The target is competence protein ComFB from Syntrophomonadaceae.

Target sequence: MEYKLCNIAEQLVWQEIDNVLEQKPDACGCDKCRADIAAYALNKVKPQYVVSRKGEVFARTQSLENSFRVGLLVAITEAVEIVTAYPRHE

Starting nanobody, numbered sequentially along the chain: QVQLVESGGGLVQAGDSLRLSCAASGLTFSNYAMGWFRQAPGREREFVASISSSGYTYYGTDSVKGRFAISRDNAKNTMYLQMNSLKPEDTAVYYCAAFDTEVLNVNDPYWGQGTQVTVSS

Every structure and every effect on binding described here is computed, not measured.

The first variant makes the edit Y56F in the binder's CDR2, where the tyrosine rests against target K24, T77, V80 and E81. This variant probably binds more strongly than the starting design, and it becomes the template for further edits. F56 keeps those neighbours and adds target V20 and Q23. Elsewhere, binder S53 gains hydrogen bonding to target E78, while binder T57 and T101 lose their hydrogen bonds to target K24 and E78, respectively. Without its hydroxyl, the ring may settle more easily against the nonpolar parts of this patch.

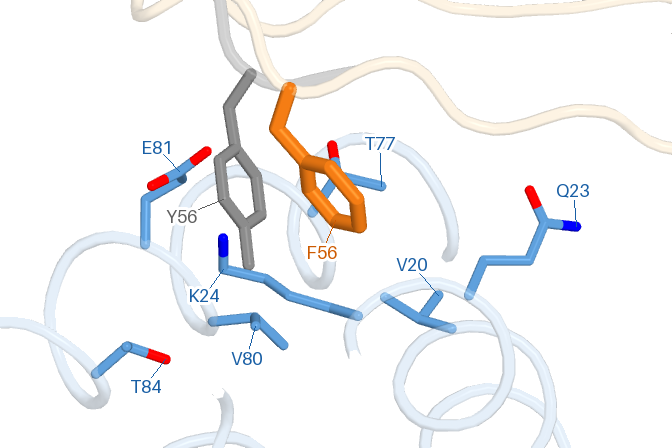
Y56F beside target V20, Q23, K24, T77, V80 and E81, with the old side chain gray, the new one orange and target residues blue. Dashes in these pictures mark polar contacts in a single prediction; only those that persist from model to model count as bonds in the text.

F99V changes a CDR3 residue that touches target V74. The predicted consequence for complex formation is a loss, so the template keeps F99. Valine still reaches V74, and binder A33, V103 and P109 pick up contacts, but binder F47 and Y58 come away from target V70 and T77, and binder S53 loses its backbone hydrogen bond to target E78. In this setting, the smaller side chain seems to let the interface shift unfavorably.

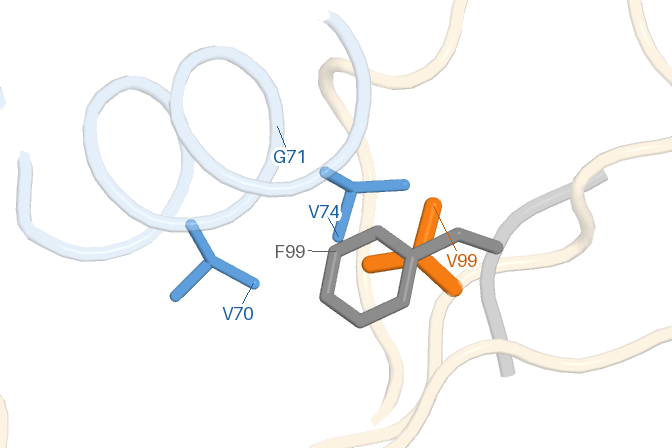
F99V with target V70, G71 and V74.

A33W in CDR1 comes paired with N105P in CDR3. The alanine only grazes target V74 and E78, and the asparagine hardly reaches target K44 and K46. As a variant of the template, the pair is a stronger predicted binder, and both edits carry forward. W33 lies against target V74 and hydrogen bonds to T77, while P105 meets target V45 and K46. These gains apparently outweigh the loss of binder F47's contact with target V70 and binder S53's bonding to target E78. Both edits plausibly fill underused space, but their contributions cannot be separated.

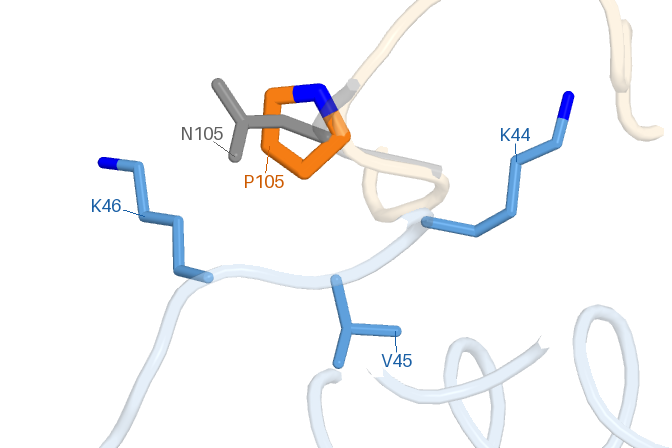
N105P with target K44, V45 and K46.

The next variant combines W33F and F56L. In the template, W33 touches target V74 and hydrogen bonds to T77, and F56 covers target V20, K24, T77 and E81. Predicted affinity shows a steep decline, and neither edit is kept. F33 contacts V74 and T77 but cannot make the hydrogen bond, L56 reaches only K24 and E81, and binder Y58 loses touch with T77. Shrinking both side chains likely leaves the target's helices less well covered, though either edit could account for most of the damage.

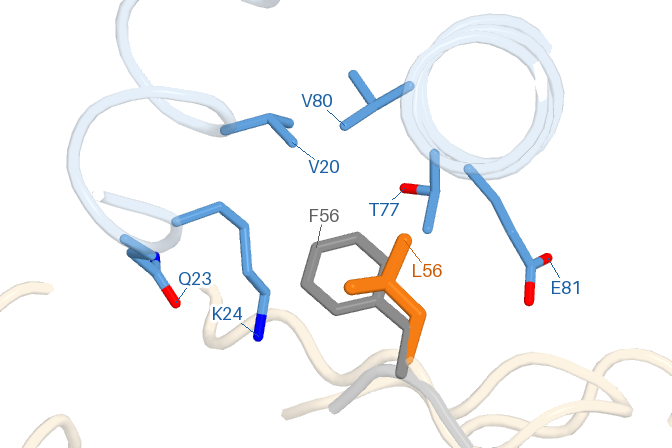
F56L with target V20, Q23, K24, T77, V80 and E81.

S54T alters a CDR2 serine that hydrogen bonds to target E81. The computed verdict is that the edit is inconsequential, and the template stays as it is. Threonine makes the same bond, which suggests that the extra methyl group is accommodated without adding anything useful.

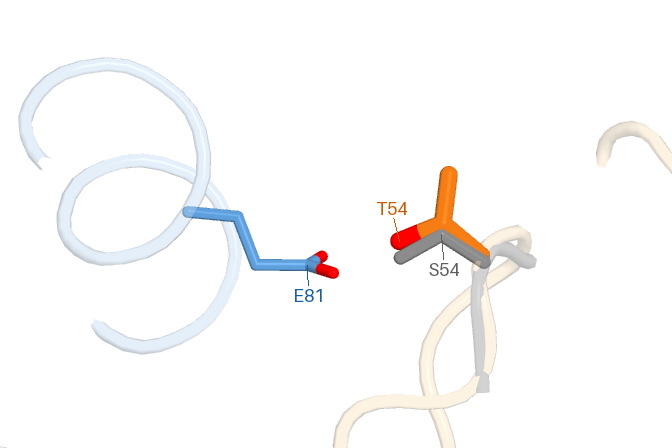
S54T with target E81.

F56H replaces the binder ring that sits on target V20, K24, T77 and E81. This variant probably binds much less strongly, so F56 stays. Histidine holds on to E81 alone. Binder W33 gains contact with target T77, E78 and E81, but binder Y58 pulls away from target N19, Q23 and L73. Histidine is smaller and more polar than phenylalanine, and since tyrosine also does less well, the site appears to prefer a full-sized, wholly nonpolar ring.

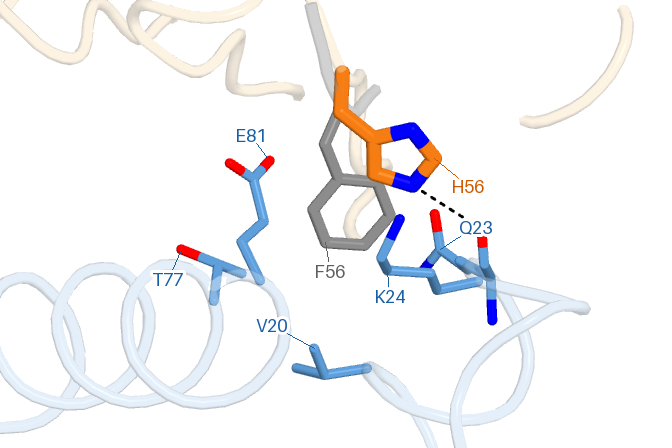
F56H with target V20, Q23, K24, T77 and E81.

F99V now appears together with L104F, both in CDR3. Here F99 contacts target V70 and V74, and L104 leans on target K44. The modelled effect on complex formation is a gain, and both edits enter the template. V99 keeps V74, and F104 keeps K44. Binder W33 now reaches V70, binder F37 meets target L73, and binder R45 trades its backbone hydrogen bond to target N66 for a packing contact.

It is tempting to credit L104F, since F99V alone is unfavorable, but that comparison comes from a template with A33 and N105. The large W33 may now take over space that F99 vacates, making valine acceptable. Neither edit is isolated in this background.

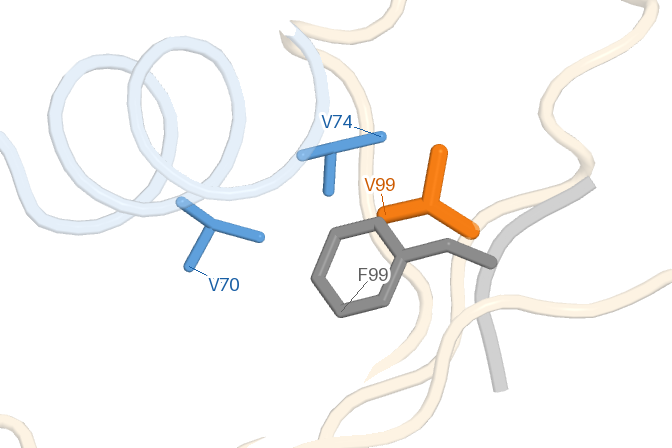
F99V with target V70 and V74.

Y58R and Y59N change adjacent CDR2 residues. Y58 hydrogen bonds to target E16 and spreads across E16, N19, V20, Q23, L73 and T77, while Y59 bonds to target Q23 through its backbone. Relative to the template, this variant is expected to be a far weaker binder, and it is dropped. R58 forms a salt bridge with E16, touches V20 and hydrogen bonds to T77, which loses its bond to binder W33. N59 preserves the backbone bond. The likeliest reading is that a salt bridge cannot replace the tyrosine's broad coverage, although Y59N may contribute too.

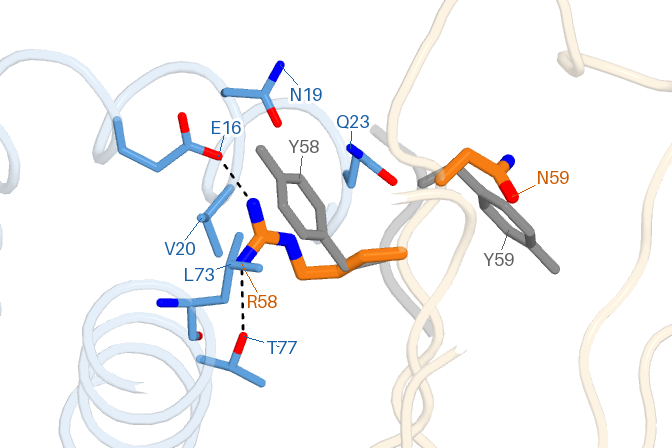
Y58R and Y59N with target E16, N19, V20, Q23, L73 and T77.

In CDR3, T101A is paired with F104D. T101 makes a backbone hydrogen bond to target K44, and F104 rests on the same lysine. Predicted affinity shows no real departure from the template, which is retained. A101 keeps the bond, as a main-chain interaction allows, while D104 has no lasting contact despite carrying the opposite charge to K44. The contact made by F104 therefore seems dispensable in this template, unless the two edits offset each other.

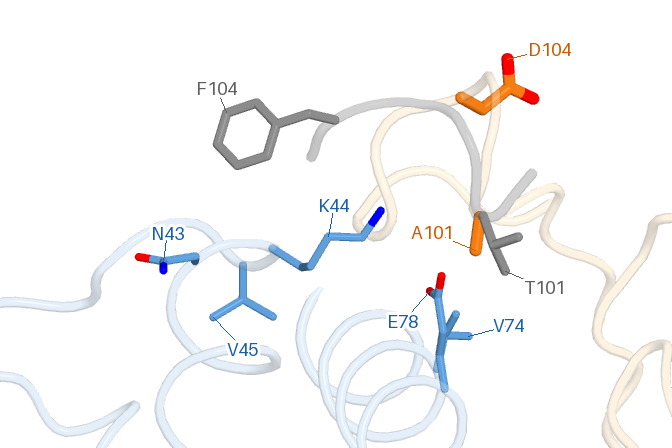
T101A and F104D with target N43, K44, V45, V74 and E78.

S54T is tried on the current template, where the serine still hydrogen bonds to target E81. The prediction finds it neutral, and S54 remains. Threonine again keeps the bond, so either small hydroxyl side chain appears to serve.

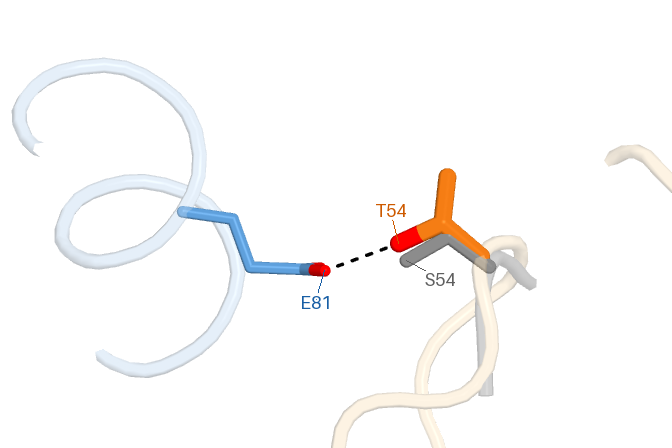
S54T beside target E81.

E102R reverses the charge of a CDR3 residue that has no stable contact with the target. The variant probably binds about as strongly as the template and is not adopted. Arginine finds no partner either, presumably because this position lies outside the contact surface.

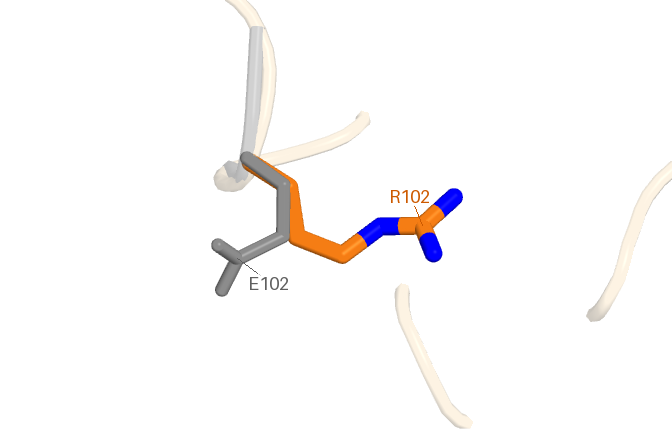
E102R, with no target residue near enough to be drawn.

Y58D and Y59L replace the tyrosine spanning target E16, N19, V20, Q23, L73 and T77 and its neighbour, whose backbone bonds to Q23. For complex formation, the predicted result is a large loss, and both tyrosines stay. L59 retains the backbone bond, but D58 only brushes V20, Q23 and T77. Binder W33 also loses its hydrogen bond to T77, and binder F37 its contact with L73. Aspartate is probably too short and too polar to cover this surface, though its effect is not separated from that of Y59L.

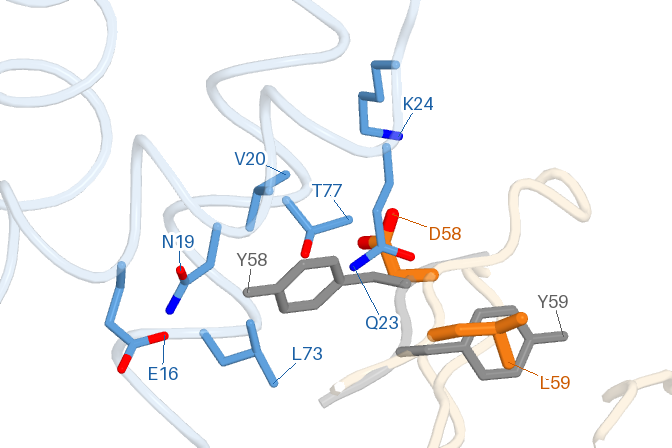
Y58D and Y59L with target E16, N19, V20, Q23, L73 and T77.

Another variant combines S54K, at the serine bonded to target E81, with Y58E, at the tyrosine that bonds to target E16 and covers the patch around V20 and L73. It is modelled as a much weaker binder than the template and is set aside. K54 scarcely reaches E81, and E58 touches V20 while placing its negative charge near E16. The binder's W33 hydrogen bond and F37 contact with L73 disappear again. Charge repulsion and the lost serine bond may both hurt, but the feature shared by all the position 58 variants is removal of the aromatic ring.

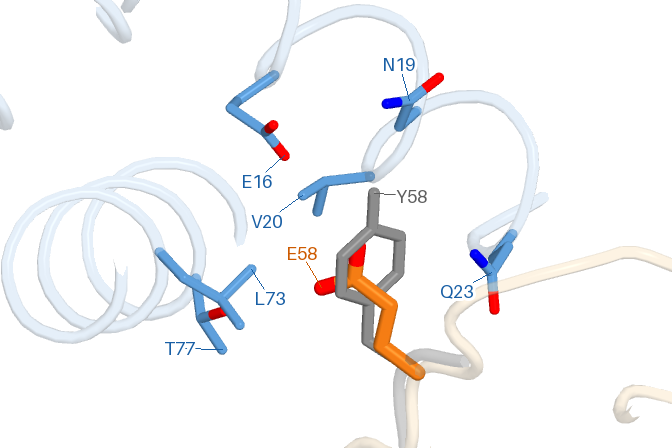
Y58E with target E16, N19, V20, Q23, L73 and T77.

W33E and P105L are made together. W33 lies on target V70 and V74 and hydrogen bonds to T77, while P105 contacts target V45 and K46. Computed affinity falls far below that of the template, which is unchanged. No reliable bound arrangement emerges, so there are no new contacts to interpret. Putting a carboxylate against the target's valines would plausibly be costly, and losing proline could loosen CDR3, but both explanations are conjecture.

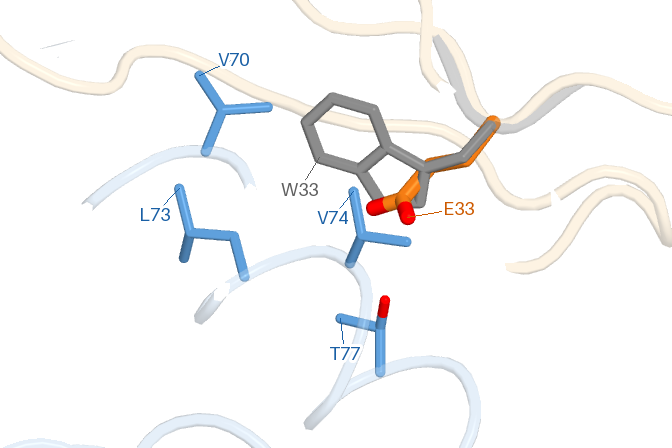
W33E laid onto the template's pose, with target V70, L73, V74 and T77.

V106Q changes a CDR3 valine that touches target K44, G71 and V74 and shares a backbone-to-backbone hydrogen bond with K44. The predicted verdict is beneficial, and the edit joins the template. Q106 itself makes no persistent contact. Instead, binder F104 takes up G71 and V74, binder W33 exchanges its hydrogen bond to target T77 for packing, and binder Y58 leaves T77. The benefit may be indirect, with the loop rearranging so that the larger phenylalanine covers surface the valine had occupied.

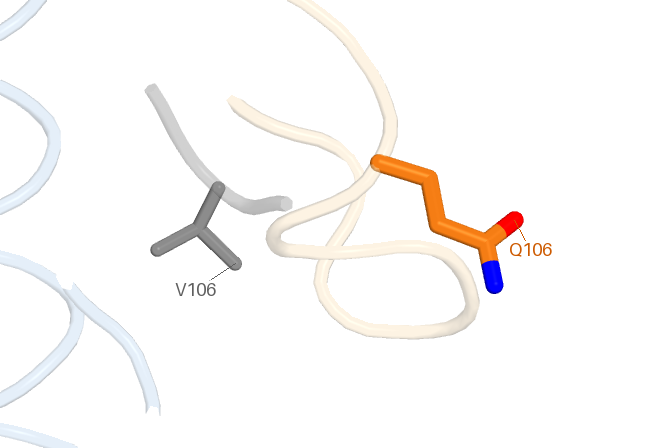
V106Q with the previous binder laid onto the new pose and no target residue near enough to be drawn.

P109S replaces a CDR3 proline lying against target S67 and V70. This variant probably binds about as strongly as the template, so P109 is kept. Serine holds V70 and gives up S67, suggesting that neither the proline ring nor its S67 contact matters much.

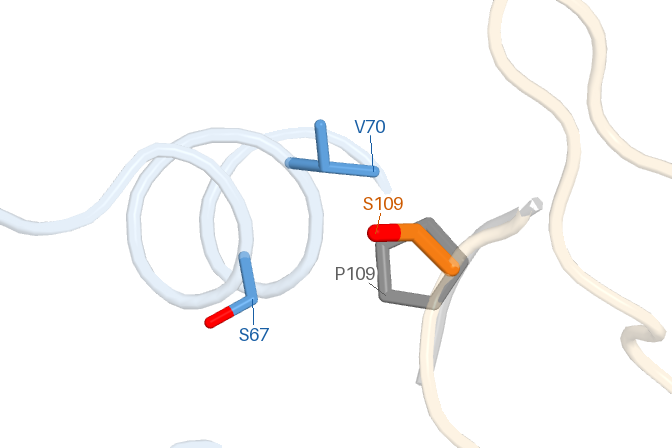
P109S with target S67 and V70.

The best design overall carries A33W, Y56F, F99V, L104F, N105P and V106Q. It is predicted to bind far better than the starting nanobody, and its interface is modelled with confidence.

Final sequence: QVQLVESGGGLVQAGDSLRLSCAASGLTFSNYWMGWFRQAPGREREFVASISSSGFTYYGTDSVKGRFAISRDNAKNTMYLQMNSLKPEDTAVYYCAAVDTEVFPQNDPYWGQGTQVTVSS

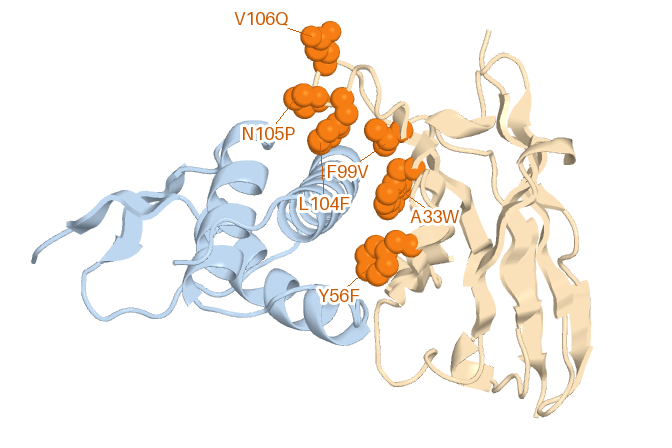
The whole final complex, with the target pale blue, the binder pale orange and side chains that differ from the start shown as orange spheres.

What the predictions favor against ComFB is broad aromatic coverage of its helices. On the binder, that means tryptophan at 33 over target V70, L73, V74 and T77, phenylalanine at 56 against target V20, Q23, K24 and T77, and tyrosine at 58 across target N19, V20, Q23 and L73 with a hydrogen bond to E16. The evidence is cleanest for position 56, since 33 and 58 change only in paired edits.

In CDR3, the favored arrangement has F104 spread over target K44, G71, V74, A75 and E78, with proline at 105 and a glutamine at 106 that leaves this surface free. Valine at 99 is favored only in a variant that also has W33, F104 and P105. Around this core, the small hydroxyl side chains of binder S52 and S54 bond to target E81, and the backbone of binder Y59 bonds to target Q23. The unedited framework also takes part: F37, F47 and W111 cover the target's V70 and L73 region, and binder E44 forms a salt bridge with target R60.

The predictions tolerate threonine at binder position 54, arginine at 102 and serine at 109 without rewarding them. They disfavor variants with smaller or more polar residues at 33 and 56, or charged residues at 58, even when the new charge finds a partner on the target.